# Designing a minibinder for Globin-2 B chain

The target is the Globin-2 B chain of Anadara inaequivalvis.

Target sequence: SKVAELANAVVSNADQKDLLRMSWGVLSVDMEGTGLMLMANLFKTSPSAKGKFARLGDVSAGKDNSKLRGHSITLMYALQNFVDALDDVERLKCVVEKFAVNHINRQISADEFGEIVGPLRQTLKARMGNYFDEDTVSAWASLVAVVQASL

Starting binder: MAEKTPAERERFQRRLKELQFAAEILKALKRGEEVTLEDARRYAPEGLDMDEDELREALEEAKAQVAAM

Predicted starting complex, target first:
Amino acid sequence: SKVAELANAVVSNADQKDLLRMSWGVLSVDMEGTGLMLMANLFKTSPSAKGKFARLGDVSAGKDNSKLRGHSITLMYALQNFVDALDDVERLKCVVEKFAVNHINRQISADEFGEIVGPLRQTLKARMGNYFDEDTVSAWASLVAVVQASL
Amino acid sequence: MAEKTPAERERFQRRLKELQFAAEILKALKRGEEVTLEDARRYAPEGLDMDEDELREALEEAKAQVAAM
């Protein structure tokens, strides 16, 4: 399947896995803050995404919106699960598919989820500073593609 | 699949070590620990040779990053 093909591609690419693990080490220092930044960046570039999160209240309030904080933390732990699975293709498929079920229930398409790559690039730039490069974005895009294939 | 030249491979590996180093400094600062230049040197992974100016710059960058968190 496409999910299996893309998951195998990620698991088989040692350099990309190294970039994912090392960049994640930086992103995860501040799980809540990084998650909120990612969501804020998404809302800036995708009015559709912002609208789908309106039931969380005022998403412009950032850290002052406790439901948005909870969602942002949950997203970051899902990403943690993906990174922890990078050496086990079956585990990666498992955690990705579980994550995808939650997003299917919210009617988020593969293409809409793919919109997160731009916001993720901006988040990586902010957190990695001088260590940021486009190869890191490409590594994360490859992981996002596995999720997209599950939707 | 394009393979890295030996020089590109070395730069890639150094970059990964720099990221690992940055993450350890950020974690310590986030916990509220004071990190001196000597402390920062202890976080450098094996094979990452940073001179004093590089360590100082990395430490200052990490402090700025935490302040923005």

All structures and outcomes here are computed predictions, not measurements.

## Along the first helix

Binder Phe12 rests on target Asp15 and Leu19, while Leu26 meets target Val29 and Lys27 grazes it. Would Phe12Trp/Leu26Met/Lys27Arg make a stronger or weaker binder?

Weaker, by prediction, so the starting design stays. Trp12 keeps the same partners, Met26 adds target Val26, and Arg27 hydrogen-bonds to the target's Gly25 backbone. Some packing is lost elsewhere, but no single swap is clearly responsible.

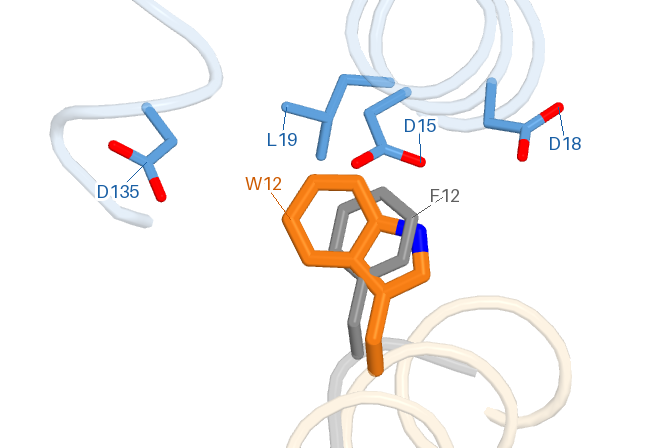
Phe12Trp near target Asp15 and Leu19, with the old side chain gray, the new one orange and target residues blue. These views use one predicted model apiece and draw its polar contacts as dashes; some don't hold up in repeat predictions, and the text doesn't count them.

Binder Ala22 touches target Tyr131, and Glu61 skims target Gly129 and Asn130. If only improvements are worth keeping, does Ala22Lys/Leu26Met/Lys27Arg/Glu61Asp qualify?

It does: predicted binding rises, and all four swaps carry forward. Lys22 hydrogen-bonds to the target backbone at Arg127 and Met128, Met26 and Arg27 repeat their contacts, and Asp61 stays peripheral. Lysine may suit the exposed carbonyls where this target helix ends, though its effect is not isolated.

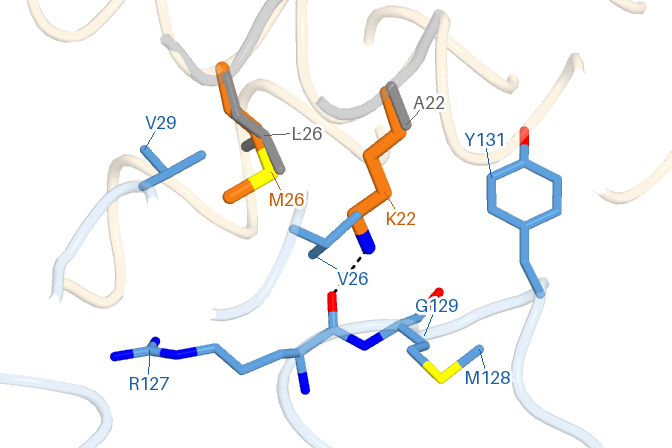
Ala22Lys/Leu26Met with target Val26, Val29, Arg127, Met128 and Tyr131.

Binder Glu18 lies against target Tyr131, while Lys22 and Arg27 hold the target backbone. Is binding up, down or flat after Glu18Leu/Lys22Ala/Arg27Lys?

Flat, as modelled, and the variant is dropped. Those backbone bonds vanish, while Leu18 and Ala22 both touch target Tyr131. A greasier neighbour for that ring may offset the loss.

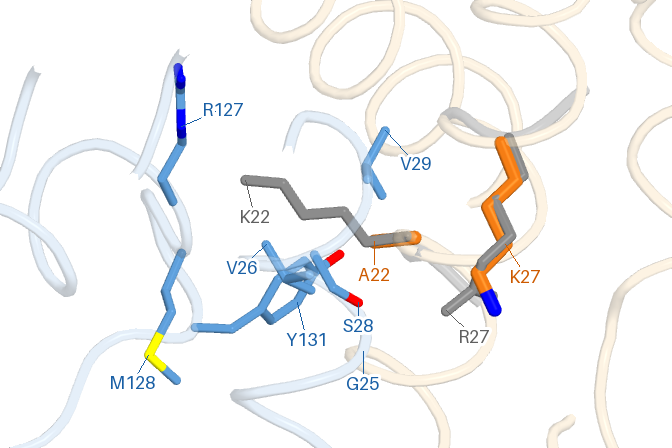
Lys22Ala/Arg27Lys with target Gly25, Arg127, Met128 and Tyr131.

## Around target Tyr131 and Arg127

Binder Arg15 bonds to the target's Tyr131 backbone and pairs with its Asp133; Gln65 touches target Arg127, and Glu3 has no lasting partner. Is Glu3Asn/Arg15Lys/Gln65Ile an improvement or a regression?

Neither: it is predicted to match the best design so far, which stays. Lys15 preserves the salt bridge, Ile65 preserves the packing and Asn3 remains free, which may explain the tie.

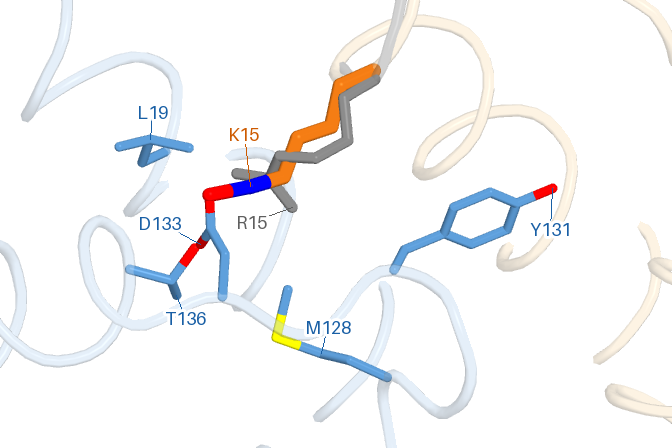
Arg15Lys near target Tyr131 and Asp133.

Binder Phe12 covers target Asp15 and Leu19, Glu18 meets target Tyr131, and Ala62 makes no regular contact. How would Phe12Trp/Glu18Leu/Ala62Phe affect complex formation?

It is predicted to be favoured, and this becomes the best design so far. Trp12 extends to target Asp135, while Leu18 and Phe62 both lie against target Tyr131. Burying that ring among hydrophobic side chains plausibly helps, but the swaps share the credit.

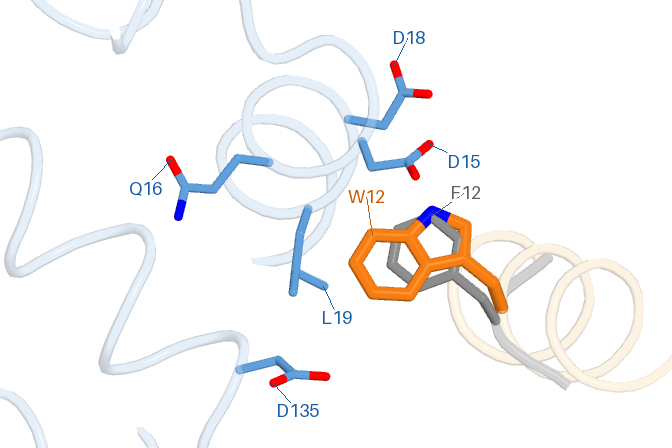
Phe12Trp with target Asp15, Leu19 and Asp135.

Binder Met26 touches target Val29, Lys30 and Met69 meet target Asp30, and Gln65 brushes the target around Arg127. What happens to predicted affinity with Met26Leu/Lys30His/Gln65Trp/Met69Asp?

It falls sharply, and the variant is discarded. Leu26 keeps its partner, His30 gives up a salt bridge, and Trp65 lies on target Ala126 and Arg127. Asp69 pairs with that arginine but also sits near target Asp30, so repulsion between acids may contribute.

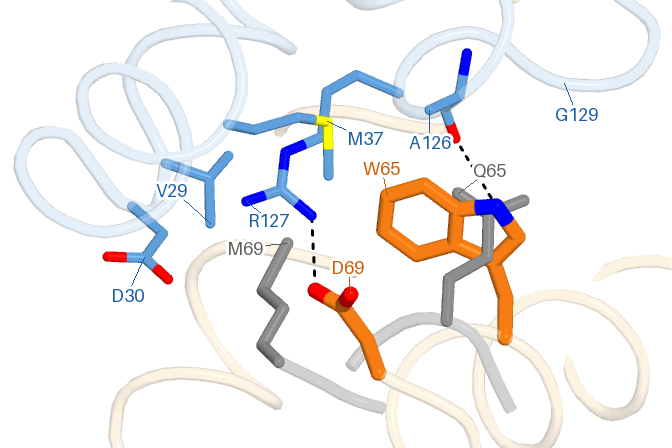
Gln65Trp/Met69Asp near target Asp30, Ala126 and Arg127.

## The hydrophobic centre

Binder Leu19 nestles among target Met22, Val26, Met128 and Tyr131; binder Met26 and Met69 touch target Val29 and Asp30, respectively. Would Leu19Ile/Met26Val/Met69Trp bind more strongly or more weakly?

Neither: computed binding is comparable, and nothing carries forward. Ile19 keeps only the methionines, Val26 keeps its partner, and Trp69 adds target Val29 and Arg127. Gains at the edge may balance losses in the centre.

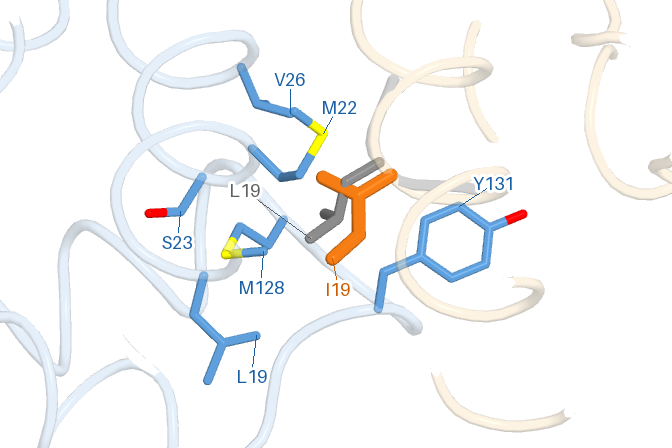
Leu19Ile among target Met22, Val26, Met128 and Tyr131.

Flanking binder Leu19, Trp12 covers target Asp15, Leu19 and Asp135, and Ala23 faces target Gly25 and Val26. Does Trp12Lys/Leu19Met/Ala23Met earn a place by improving binding?

It does not; predicted binding goes down. Lys12 forms salt bridges with target Asp15 and Asp18, and Met23 keeps alanine's partners. Met19 gains target Ser23 but loses Val26 and Tyr131, and binder Arg27 loses its backbone bond. The longer side chains may fit this surface less well.

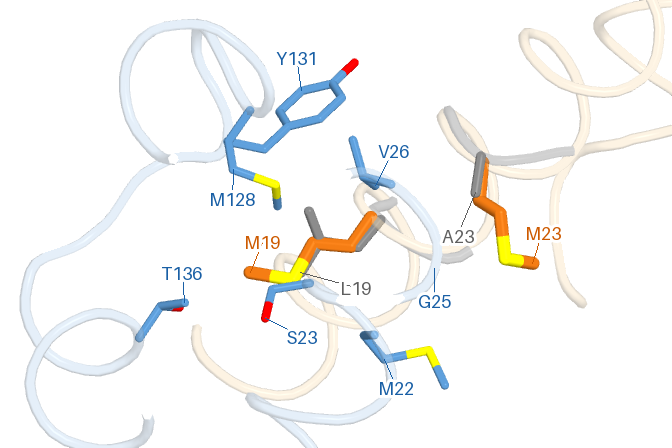
Leu19Met/Ala23Met with target Met22, Ser23, Gly25 and Val26.

## The acidic patch and its neighbours

Binder Lys4 and Arg15 pair with target Asp15 and Asp133, respectively; Leu18 touches target Tyr131, and Arg27 bonds to target Gly25. Up, down or flat after Lys4His/Arg15Tyr/Leu18Gln/Arg27His?

Far down, by prediction, so the variant is dropped. Tyr15 makes new hydrogen bonds, and Gln18 and His27 keep their partners, but both salt bridges disappear and binder Leu19 loses target Val26 and Tyr131. Less positive charge and looser central packing may together explain the drop.

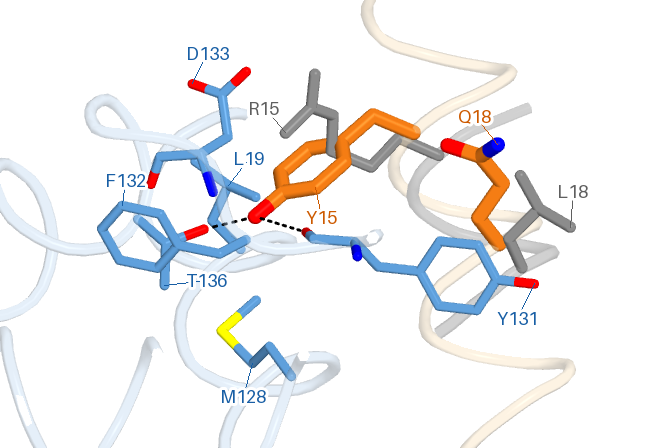
Arg15Tyr/Leu18Gln near target Tyr131, Asp133 and Thr136.

Binder Lys4, Trp12 and Arg15 all touch target aspartates. Does Lys4Thr/Trp12Arg/Arg15Phe improve on the best design so far or fall behind it?

It performs on par in the prediction and is not kept. Thr4 disengages, but Arg12 pairs with target Asp15 and Asp135, and Phe15 covers target Leu19, Tyr131 and Asp133. The charge and the ring seem to have traded roles.

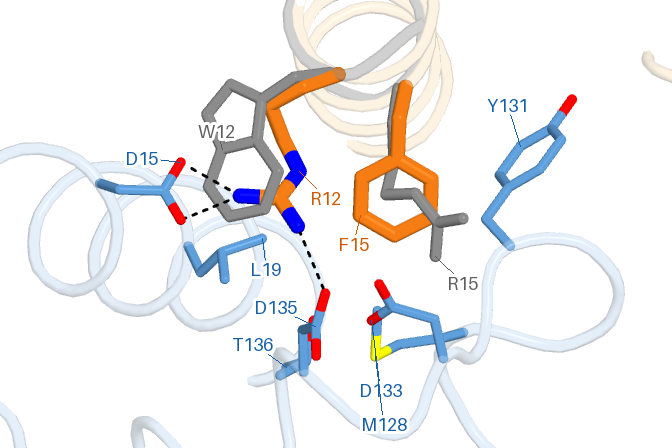
Trp12Arg/Arg15Phe with target Asp15, Leu19, Asp133 and Asp135.

Binder Lys4 and Trp12 meet target Asp15, while binder Leu19 and Phe62 share target Tyr131. What would Lys4His/Trp12Arg/Leu19Val/Phe62Tyr do to complex formation?

It is predicted to be disfavoured, and the swaps are left behind. His4 loses contact, Arg12 holds only target Asp15, and Tyr62 hydrogen-bonds to target Tyr131. Val19 misses target Val26 and Met128, so an underfilled centre is one possible cause.

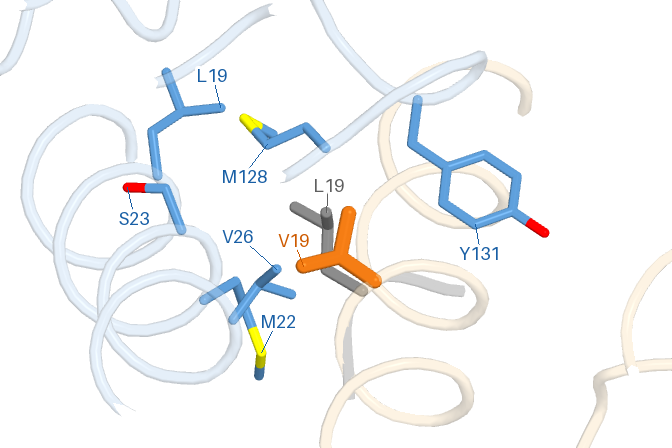
Leu19Val among target Met22, Val26, Met128 and Tyr131.

## The two ends of the interface

Binder Lys4 and Arg9 form salt bridges with target Asp15, as Lys30 does with target Asp30. How does predicted affinity respond to Lys4Arg/Arg9Glu/Lys30His?

It holds steady, and the best design so far stays. Arg4 keeps its bridge, Glu9 lets go, and His30 trades its bridge for a hydrogen bond to the target's Val29 backbone. Target Asp15 may need only one positive partner.

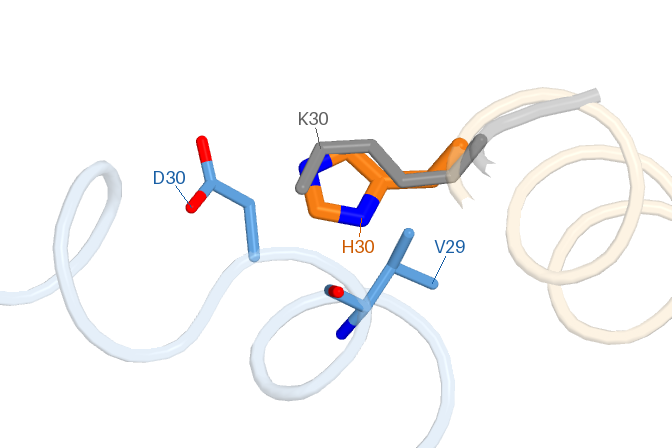
Lys30His beside target Val29 and Asp30.

Binder Arg15 pairs with target Asp133 and Lys30 with target Asp30, while Asp51 has no stable target contact. With room only for gains, does Arg15Lys/Lys30His/Asp51Thr make the cut?

Narrowly: predicted binding rises slightly, and all three swaps are kept. Lys15 bridges target Asp133 and Asp135 and touches target Leu19, His30 bonds to target Val29, and Thr51 stays free. The extra charge pairing may help, although both interface swaps have also appeared in ties.

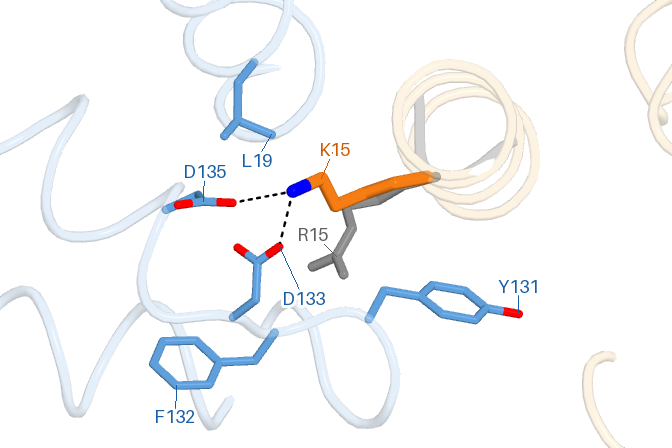
Arg15Lys with target Leu19, Asp133 and Asp135.

Binder Lys4 pairs with target Asp15, and Gln65 bonds to the target backbone at Ala126 and Arg127; binder Glu24 and Arg42 lack target partners. Is Lys4Arg/Glu24Arg/Arg42Ala/Gln65Thr stronger or weaker?

Neither, as modelled, so it is set aside. Arg4 keeps the bridge, Arg24 and Ala42 stay unengaged, and Thr65 simply leans on target Arg127. Glutamine's hydrogen bonds appear replaceable.

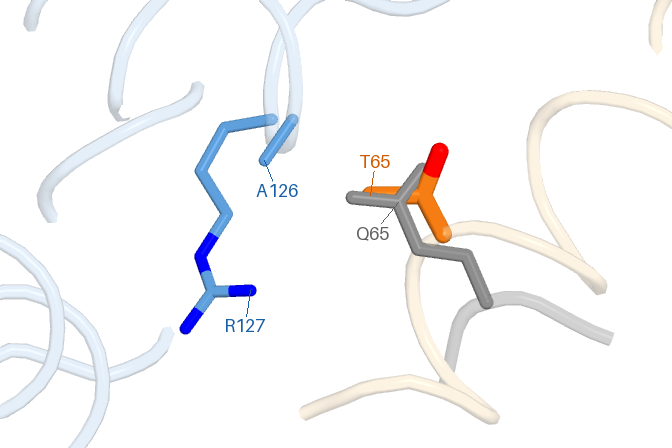
Gln65Thr beside target Ala126 and Arg127.

Binder Lys4 and Gln65 start from those same contacts, and Glu3 from none. Does Glu3Asn/Lys4Arg/Gln65Thr send binding up, send it down or leave it flat?

Predicted binding is flat, and nothing is adopted. Arg4 and Thr65 behave as before and Asn3 finds no partner, suggesting that these swaps away from the interface matter little.

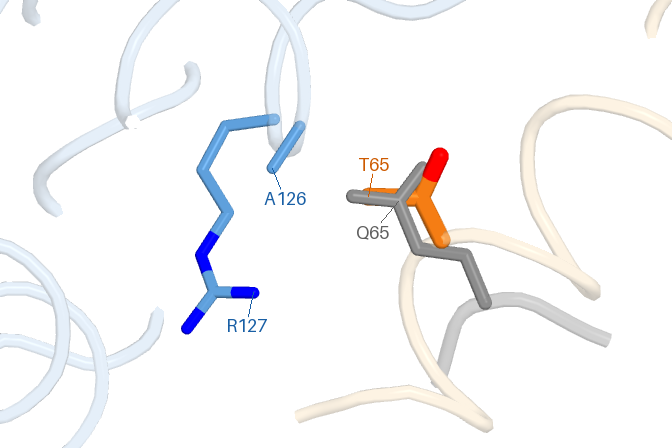
Gln65Thr with target Ala126 and Arg127.

## The binding face of the first helix

Binder Leu19 touches target Met22, Met128 and Tyr131, while Lys22 and Arg27 bond to the target backbone. Is Leu19Thr/Lys22Trp/Arg27Phe a step forward or back?

A large step back in predicted binding, so it is rejected. The binder shifts on the target. Thr19 loses target Met22, Phe27 exchanges a hydrogen bond for packing on target Val26 and Val29, and Trp22 retains the backbone bonds. A small polar residue in the centre, with bulky rings nearby, may spoil the fit.

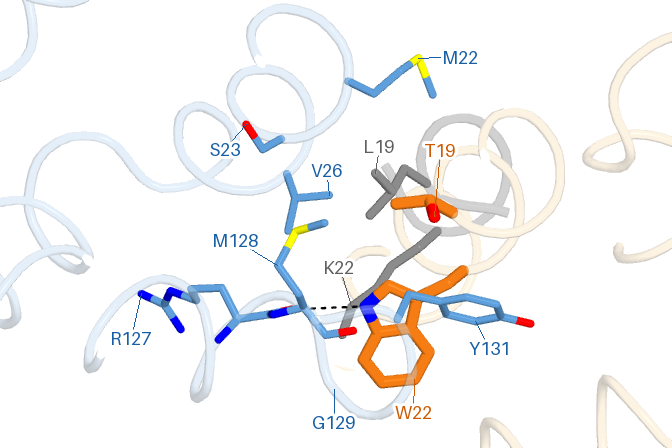
Leu19Thr/Lys22Trp with target Met22, Arg127, Met128 and Tyr131.

Binder Lys4 pairs with target Asp15, while Trp12 and Lys15 both reach target Leu19 and Asp135. How would complex formation fare with Lys4Arg/Trp12Phe/Lys15Arg?

It is predicted to be unaffected, and the variant is not kept. Phe12 and Arg15 lose target Asp135, but Arg4 picks it up, and Arg15 holds target Asp133 and the nearby backbone. Conserving both charges and a ring probably suffices.

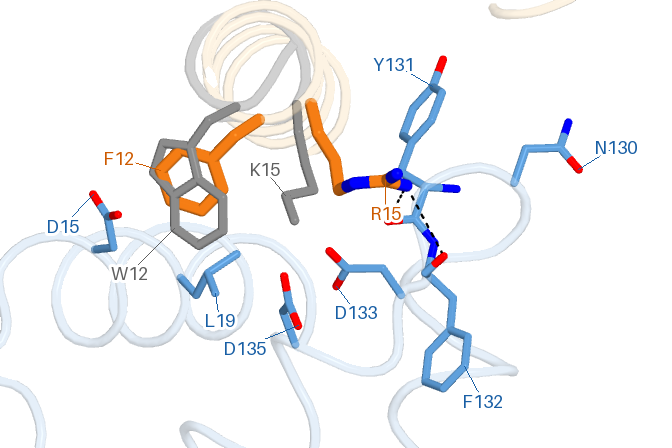
Trp12Phe/Lys15Arg near target Asp15, Leu19, Asp133 and Asp135.

## The whole interface

The best design overall is the one reached with Arg15Lys/Lys30His/Asp51Thr, and it is predicted to bind far better than the start.

Final binder: MAEKTPAERERWQRKLKLLQFKAEIMRALHRGEEVTLEDARRYAPEGLDMTEDELREALEDFKAQVAAM

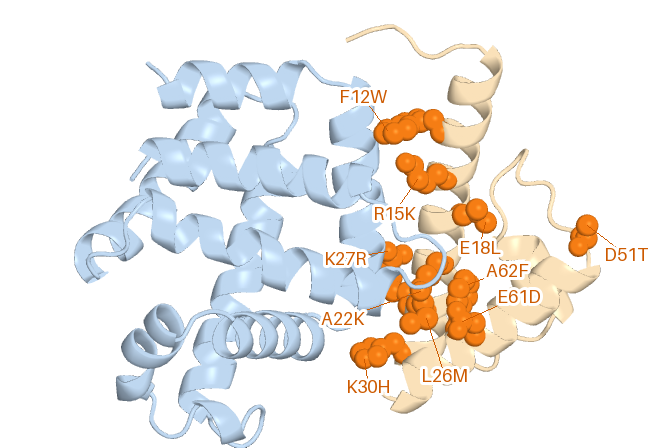
The final complex, with the target pale blue, the binder pale orange and side chains that differ from the start as orange spheres.

Because swaps come in groups, lessons about single positions are inferences. The predictions favour a hydrophobic centre: binder Leu16 and Leu19 against target Met22, and binder Leu18, Leu19 and Phe62 around target Tyr131. Beside it, they favour an aromatic ring at binder position 12 and positive side chains at 4 and 15, facing target Asp15, Asp133 and Asp135, though ring and charge can trade places. Hydrogen-bond donors at binder positions 22, 27 and 30 suit the target's exposed backbone, while 26 and 65 tolerate several side chains.

The predictions argue against combinations that put valine, threonine or methionine at binder position 19, add bulky hydrophobic groups at 22, 23 or 27, remove positive charge facing the acidic patch without replacing it, or place an acid at 69 beside target Asp30.